# Shaping an antibody against a reverse transcriptase

The surface this antibody covers combines a run of mostly polar loop residues with a helical patch rich in lysine and arginine. It belongs to a reverse transcriptase from the 50 kb inversion clade, possibly just one domain of the protein.

Target sequence: MTDLGNLSYFLGMEFTHTSAGLLMHQSKYAKELLKRFNMSSCNPVSNQVETNLKLTCDEDGESVDATKFKQIVGSLRFLCNTRPDLIFGLGLVSRFMCNPKKSHMLAAKRLLRYVQGTTDYGVLFPTKSQKS

Starting antibody Fv: VH: QVQLQQSDAELVKPGASVKISCKASGYTFTHNNMHWAKQKPEQGLEWIGYIILIYGPAKYNEKFKGKATLTADKSSSTAYMQLNSLTSEDSAVYFCKRDDRPHWGQGTTLTVSS VL: DIQMTQSPASLSVSVGETVTITCRASENVDDELAWYQQKQGKSPQLLVYAGDILQDGVPSRFSGSGSGTQYSLKINSLQSEDFGSYYCQHSYSIPETFGGGTRLEIK

Co-folded model of the target and the binder:
């Protein structure tokens, strides 16, 4: 009997035994994260970063709510514990925490749209045999 | 340079089915969802639905459920839309459109003639 | 479903004039709003995305503005090549509805 409920409550991590091995994930956290930023119903994307995206300081761009931007980035950083696939995309947007512009917020929201399509992703610790 | 190349114009009889293709190039096919739209001159543009190309589930505008079926072939980087039980109301130009940032196919004219 | 109310339906204006086209959403679309230009017989072309960001290669006489439920496309110093139809579309949720369109005619 696996009781993941109490451990998620300290770290927010869940452990699910599968036929392929042990899955460490944060599906509940990911869903609550999307709800917090009103993106539970958003259209997902298949890729974290637009092809050939080049984020600059965007000095002439419209400034956005820096508190909200920092909250999105910080929440995604915690998800990286089970989502190493997010590290590159999050790294790109994290450079703009002091004075984020609309282009930076759009990139951060795209990461949330990617998470929306992938809330069941995690890190699999495989068993010795995958034939059953 | 993203390109979406659609199949040629179709002339079909009422009651038939048609399958319109949209071949993508210039980007990784599965990195974006593929959308479809219908345009009649007097009605403007209508969104039909999209397909999530990594897994293949499609989502539809309720108006087009049962009329349209969206599929894809990852090996050929081609999306498809099948339209069933055609009537004259289905005569229109149909576009495929990649999301983020939108690029449009050239359009496929469908004429349903009795 | 989020309805997009676009106005005006048509305009007849002279070269050099300034034009504003509006699009109202029945619900907040959180800047997930694009503007397209469509020439007769052609596919739509992206002008503005995210409500106010100009797509690369689009002349600076085009600009988008707005937030929430109200968005506008402005064309300063209209040129003869700007005639055609204009559409807004939201991408916030399913269905991703279009505005009814604006036909811009040059006098």
């Amino acid at each position: 009997m696996t009781d993941l409920g109490n451990l998620s409550y300290f770290l927010g991590m869940e452990f699910t035994h599968t036929s392929a091995g042990l899955l460490m994930h944060q599906s509940k956290y990911a869903k609550e994260l999307l709800k917090r930023f009103n993106m539970s119903s958003c259209n997902p994307v298949s890729n974290q970063v637009e092809t050939n995206l080049k984020l600059t300081c965007d000095e002439d761009g419209e400034s956005v709510d820096a508190t909200k931007f920092k909250q999105i980035v910080g929440s995604l950083r915690f998800l990286c514990n089970t989502r190493p696939d997010l590290i590159f995309g999050l790294g790109l947007v994290s450079r703009f925490m002091c004075n984020p512009k609309k282009s930076h917020m759009l990139a951060a929201k795209r990461l949330l749209r990617y998470v929306q399509g992938t809330t069941d992703y995690g890190v699999l610790f495989p068993t010795k045999s995958q034939k059953s | 340079q993203v390109q979406l190349q659609q199949s040629d114009a179709e002339l079909v009889k009422p009651g038939a089915s048609v399958k319109i293709s949209c071949k993508a190039s210039g980007y990784t096919f599965t990195h974006n969802n593929m959308h479809w739209a219908k345009q009649k001159p007097e009605q403007g543009l209508e969104w039909i639905g999209y397909i999530i190309l990594i897994y293949g589930p499609a989502k539809y505008n309720e108006k087009f459920k049962g009329k349209a079926t969206l599929t894809a072939d990852k090996s050929s980087s081609t999306a498809y839309m099948q339209l069933n039980s055609l009537t004259s109301e289905d005569s229109a130009v149909y576009f495929c459109k990649r999301d983020d940032r939108p690029h449009w196919g050239q359009g496929t004219t469908l004429t349903v003639s009795s | 479903d989020i309805q997009m109310t676009q106005s005006p339906a048509s305009l007849s204006v002279s070269v050099g004039e300034t034009v504003t086209i509006t699009c109202r959403a029945s619900e907040n679309v959180d800047d997930e709003l694009a503007w397209y230009q469509q020439k007769q017989g052609k596919s739509p072309q992206l002008l503005v995305y995210a409500g106010d960001i100009l797509q690369d290669g689009v002349p600076s006489r085009f600009s988008g503005s707005g937030s929430g439920t109200q968005y506008s496309l402005k064309i300063n110093s209209l040129q003869s090549e700007d005639f055609g139809s204009y559409y807004c579309q939201h991408s916030y949720s399913i269905p991703e509805t279009f505005g009814g369109g604006t036909r811009l005619e040059i006098k």

All structures and binding changes here come from a prediction model's assessment of each variant's interface, and none is measured. Each step changes the best design so far, called the template. Numbering runs sequentially along each chain, and residues outside the heavy and light chains belong to the target.

## The CDR3 loops

Step 1. Light-chain Tyr92 only grazes the target's Asn38, Ser41 and Cys42. Does Y92W improve complementarity at the interface?

Result: Yes, predicted binding improves, and this becomes the template. Tryptophan packs against Asn38 and Met39 and forms a backbone-to-backbone hydrogen bond with Asn43. Elsewhere, light-chain Glu32 gains a salt bridge to Arg113, while heavy-chain Thr30 loses its hydrogen bond to Ser46. The larger ring probably covers surface that tyrosine leaves open.

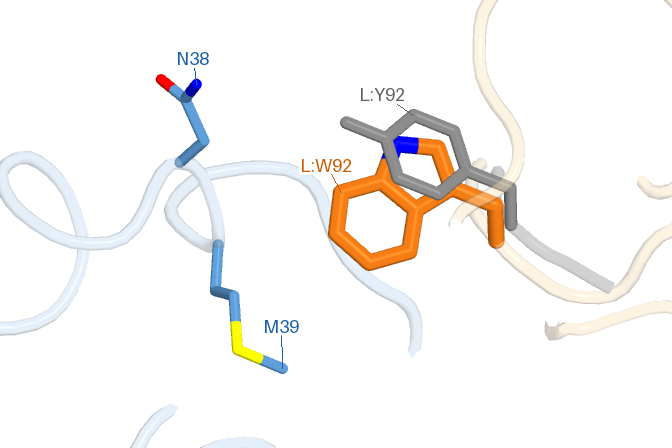
Light-chain Y92W beside Asn38 and Met39, with the old side chain gray, the new one orange and target residues blue. Only one of the repeated predictions is pictured each time, with dashes for its possible hydrogen bonds; the text follows the consensus of the predictions, so the two can differ.

Step 2. Heavy-chain Asp100 forms a salt bridge with Arg110 but lies near the like-charged Glu50. True or false: the D100H variant binds less tightly than the template.

Result: True, it is predicted to bind less tightly. Histidine cannot be placed with confidence, so its contacts are unknown. Pairing with Arg110 may matter more than relieving repulsion from Glu50.

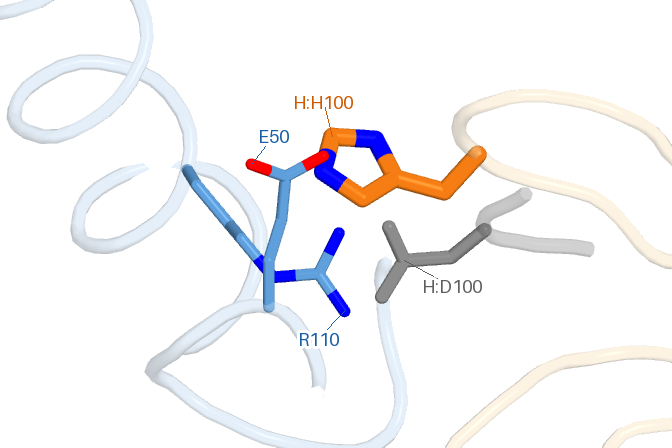
Heavy-chain D100H with the target's Glu50 and Arg110.

Step 3. Light-chain Ile94 brushes Asn43. With I94H, is binding tightened or loosened?

Result: Seemingly neither, in the model. Histidine hydrogen-bonds to Asn43 through both backbone and side chain, but such bonds may merely replace those made with water. Isoleucine stays.

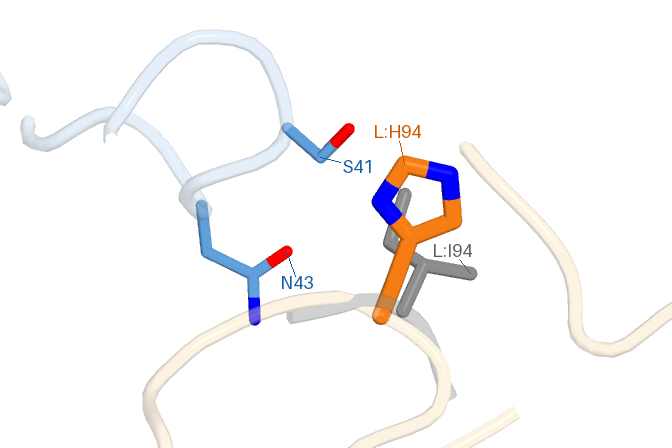
Light-chain I94H with the target's Ser41 and Asn43.

## The heavy chain along the target loop

Step 4. Heavy-chain Tyr50 rests against Asn43. Is binding lost with Y50H?

Result: No, it is predicted to be preserved. Histidine packs against Asn43 and Pro44, suggesting that either flat ring can serve. The template keeps tyrosine.

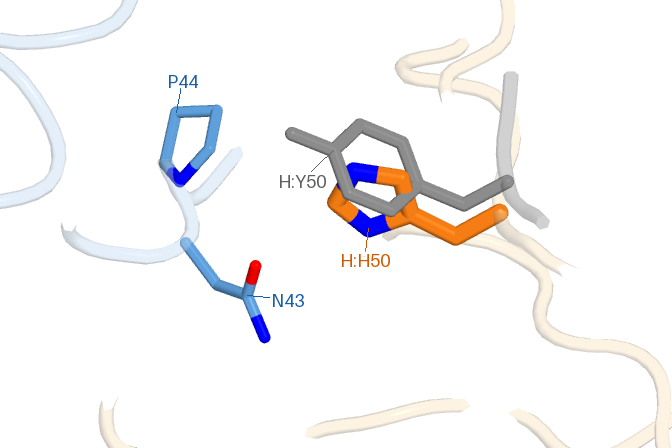
Heavy-chain Y50H with the target's Asn43 and Pro44.

Step 5. Heavy-chain Ile54 makes only glancing contact with Ser46. Does I54Q improve the fit?

Result: No, computed binding is about unchanged. Glutamine packs against Ser46, apparently too small a gain to count, and is not kept.

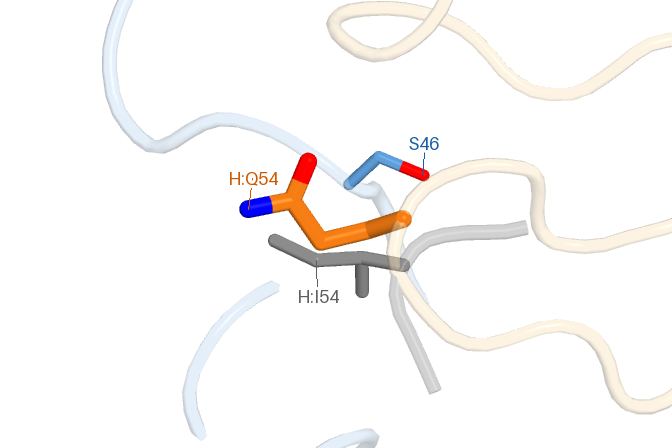
Heavy-chain I54Q with the target's Ser46.

Step 6. Heavy-chain Asn32 also skims Ser46. True or false: N32F weakens binding.

Result: False; predicted binding is roughly equal, and asparagine stays. Phenylalanine only brushes Ser46, Asn47 and Thr51, so it probably buries little surface. Light-chain Ser91 also gains a backbone hydrogen bond to Asn43, without evident benefit.

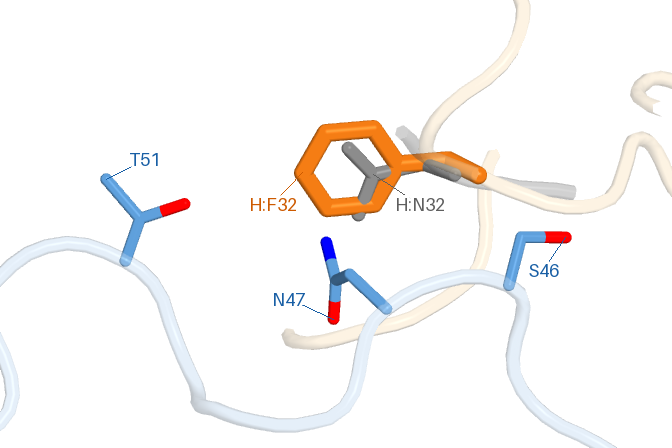
Heavy-chain N32F with the target's Ser46, Asn47 and Thr51.

## The light chain and the basic patch

Step 7. Light-chain Ser91 lightly touches Asn43 in the template. Does S91D tighten or loosen binding?

Result: It tightens it, by the look of the prediction, and joins the template. Aspartate forms a salt bridge with Arg113, and its backbone hydrogen-bonds to Asn43. Light-chain Asp30 gains a salt bridge to Lys68 and a backbone hydrogen bond to Lys109, while light-chain Glu32 pairs with Lys109. The benefit may come from this wider settling against the basic patch.

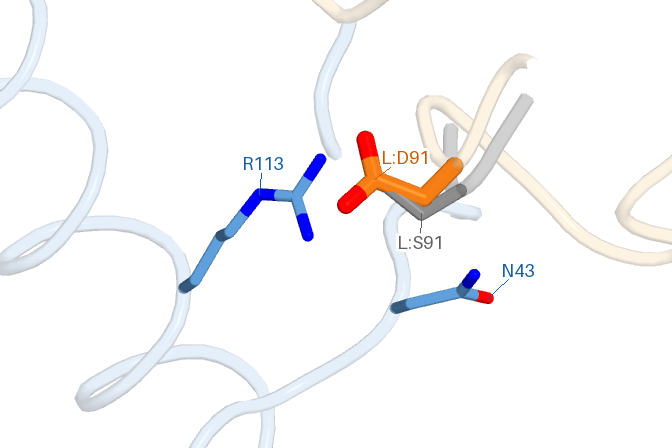
Light-chain S91D with the target's Asn43 and Arg113.

Step 8. Light-chain Asp31 packs against Lys102 and forms a salt bridge with it. Is binding lost with D31E?

Result: No, the model has it preserved. Glutamate keeps the salt bridge without the packing, so either acid seems adequate. Aspartate remains.

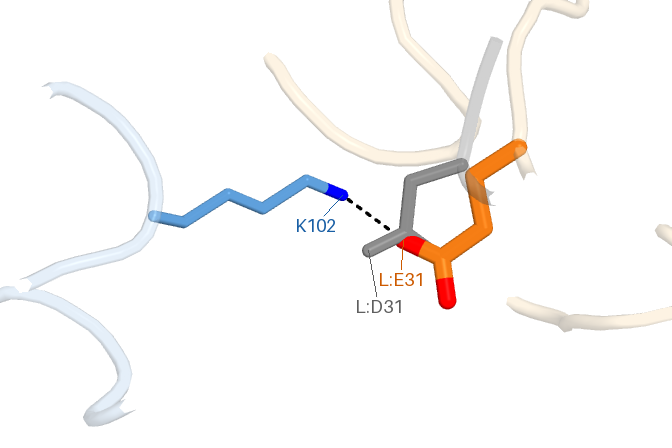
Light-chain D31E with the target's Lys102.

Step 9. Light-chain Asp91 holds Arg113 by charge and Asn43 through its backbone. Does D91Y improve complementarity?

Result: No, predicted binding is about the same, and aspartate stays. Tyrosine retains the bond to Asn43 but gives up the salt bridge, which therefore seems dispensable. The contacts do not fully explain why both residues fare better than serine.

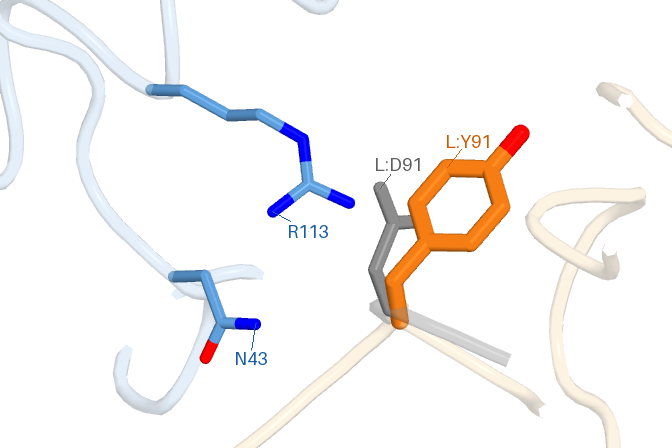
Light-chain D91Y with the target's Asn43 and Arg113.

Step 10. Light-chain Asp30 pairs with Lys68 and Lys109, also hydrogen-bonding to the latter through its backbone. True or false: the D30V variant binds less tightly.

Result: True, predicted binding weakens, so the change is dropped. Valine merely grazes Lys109, and light-chain Glu32 loses its salt bridge to that lysine too. An uncharged side chain probably cannot hold this cluster of charges together.

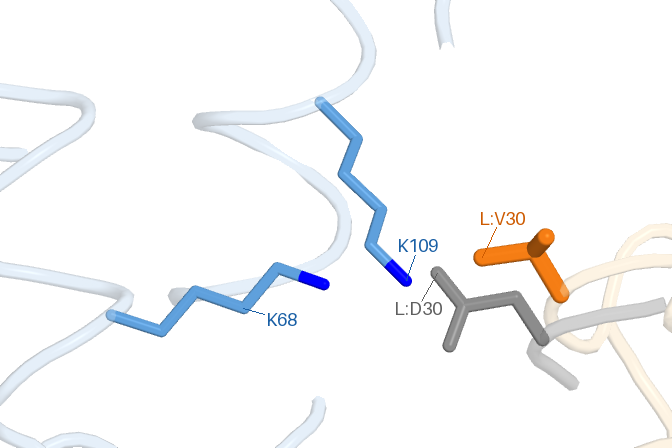
Light-chain D30V with the target's Lys68 and Lys109.

## Heavy-chain CDR2

Step 11. Heavy-chain Ile52 lies against Pro44. With I52Q, is binding tightened or loosened?

Result: Apparently neither, as computed. Glutamine also packs on Pro44, while heavy-chain Tyr55 trades a hydrogen bond to the Gly117 backbone for bonding and packing with Tyr121. The exchange seems even, and isoleucine stays.

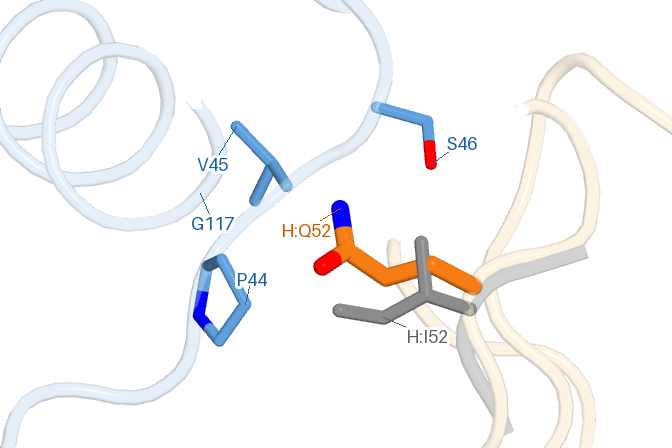
Heavy-chain I52Q with the target's Pro44, Val45, Ser46 and Gly117.

Step 12. Heavy-chain Ile54 still just reaches Ser46. Is binding lost with I54L?

Result: No, it is expected to hold, and the template is unchanged. Leucine's contact is equally faint. With isoleucine, glutamine and leucine performing alike, this position probably contributes little.

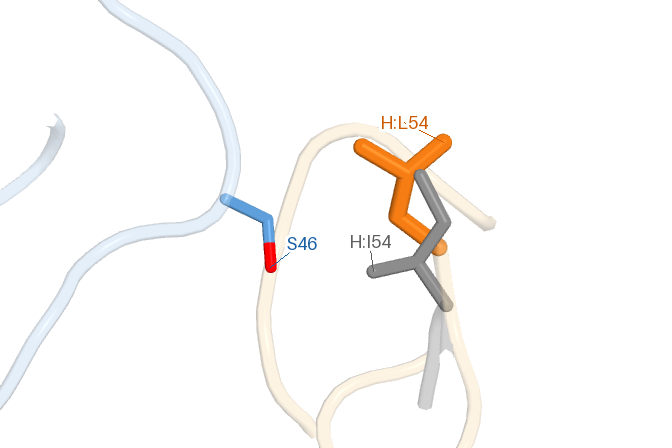
Heavy-chain I54L with the target's Ser46.

## Light-chain CDR3 and heavy-chain CDR1

Step 13. Light-chain Ser93 packs against Ser41. Does S93L improve complementarity?

Result: Yes, modelled binding improves, giving a new template. Leucine packs against both Ser41 and Cys42, plausibly adding nonpolar contact beyond serine's reach. Farther off, heavy-chain His31 gains a backbone hydrogen bond to Asn47 and heavy-chain Tyr55 packs on Tyr121, though some packing on Asn43 and Lys102 is lost.

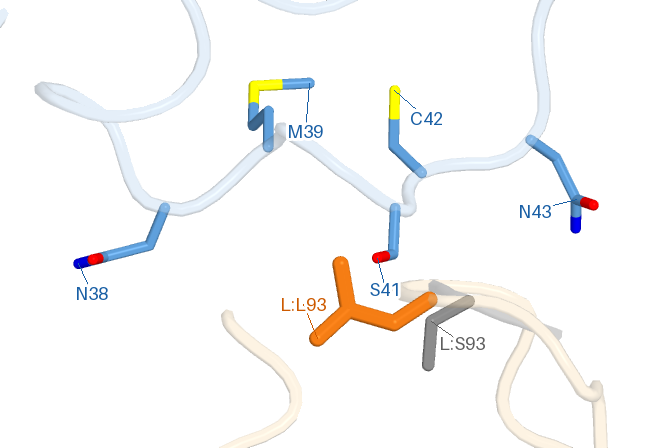
Light-chain S93L with the target's Asn38, Met39, Ser41, Cys42 and Asn43.

Step 14. Light-chain Leu93 now covers Ser41 and Cys42. True or false: L93K loosens binding.

Result: True, the prediction is weaker, so leucine stays. Lysine keeps Ser41 but loses Cys42, and a salt bridge gained between light-chain Asp91 and Arg113 does not compensate. Like serine, lysine misses the cysteine, supporting the idea that this contact matters.

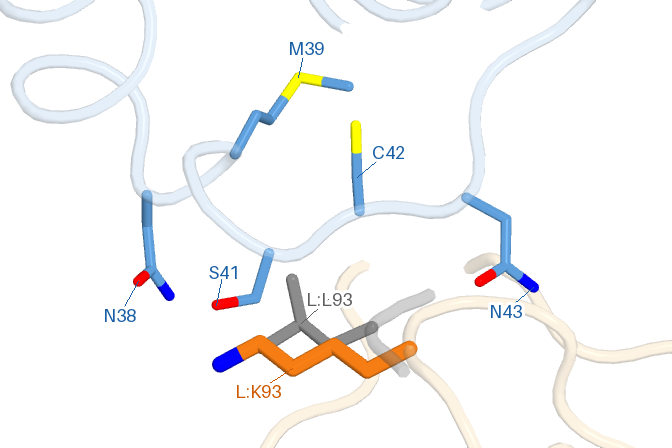
Light-chain L93K with the target's Asn38, Met39, Ser41, Cys42 and Asn43.

Step 15. Heavy-chain Asn32 now brushes Asn47. Does N32H tighten or loosen binding?

Result: Neither, judging by the prediction, and it is not kept. Histidine only skims Ser46 and Thr51. Like phenylalanine, it seems too peripheral here to matter.

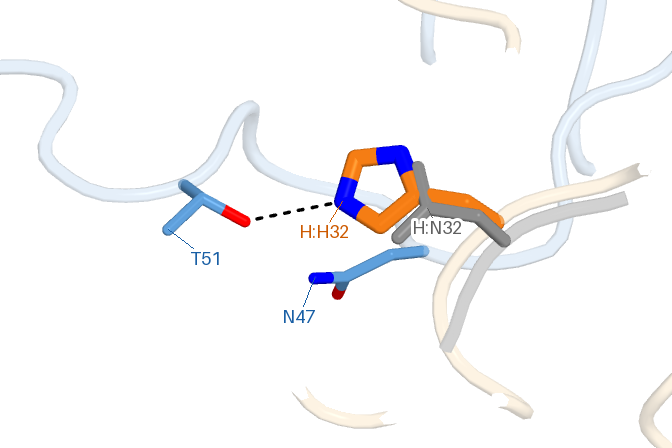
Heavy-chain N32H with the target's Asn47 and Thr51.

Step 16. Heavy-chain Thr30 sits at the fringe of Ser46. Is binding lost with T30D?

Result: No, computed binding is preserved. Aspartate touches Ser46 just as faintly and finds no charged partner, which probably explains the lack of effect. Threonine stays.

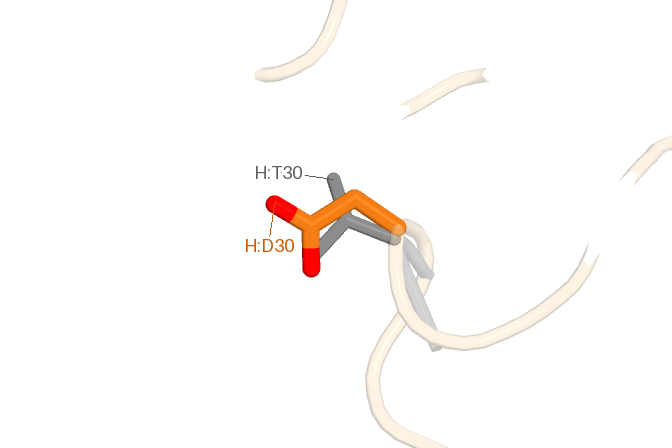
Heavy-chain T30D, with no target residue close enough to be drawn.

## What this target wants

The best design carries light-chain S91D/Y92W/S93L. It is predicted to bind far better than the starting antibody, with moderate confidence in the modelled interface.

Final sequence: VH: QVQLQQSDAELVKPGASVKISCKASGYTFTHNNMHWAKQKPEQGLEWIGYIILIYGPAKYNEKFKGKATLTADKSSSTAYMQLNSLTSEDSAVYFCKRDDRPHWGQGTTLTVSS VL: DIQMTQSPASLSVSVGETVTITCRASENVDDELAWYQQKQGKSPQLLVYAGDILQDGVPSRFSGSGSGTQYSLKINSLQSEDFGSYYCQHDWLIPETFGGGTRLEIK

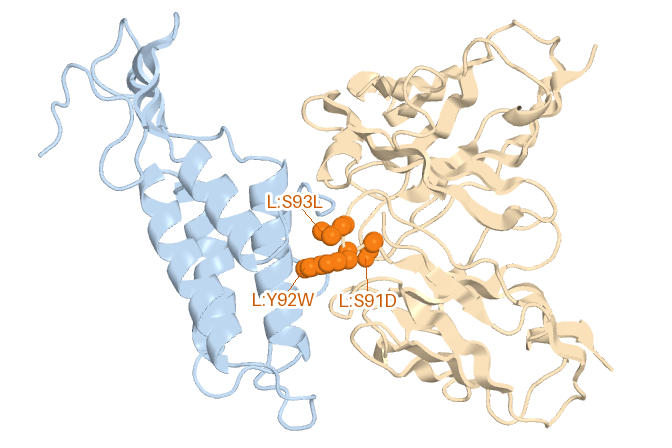
The final complex, with the target pale blue, the binder pale orange and side chains that differ from the start as orange spheres.

The predictions favor close packing from light-chain CDR3: a large aromatic at position 92 against the target's Asn38 and Met39, and a nonpolar side chain at 93 against Ser41 and Cys42. At light-chain 91, aspartate or tyrosine is preferred to serine.

They also favor acids facing the basic patch, notably light-chain Asp30 at Lys68 and Lys109 and heavy-chain Asp100 at Arg110. Either acid suits light-chain 31, beside Lys102. Light-chain Glu32 and heavy-chain Arg101 form further modelled salt bridges, but neither is tested.

Heavy-chain 30, 32, 50, 52 and 54 and light-chain 94 tolerate the changes tried without predicted gain. The model argues against removing the acid at light-chain 30 or heavy-chain 100, and against putting lysine at light-chain 93.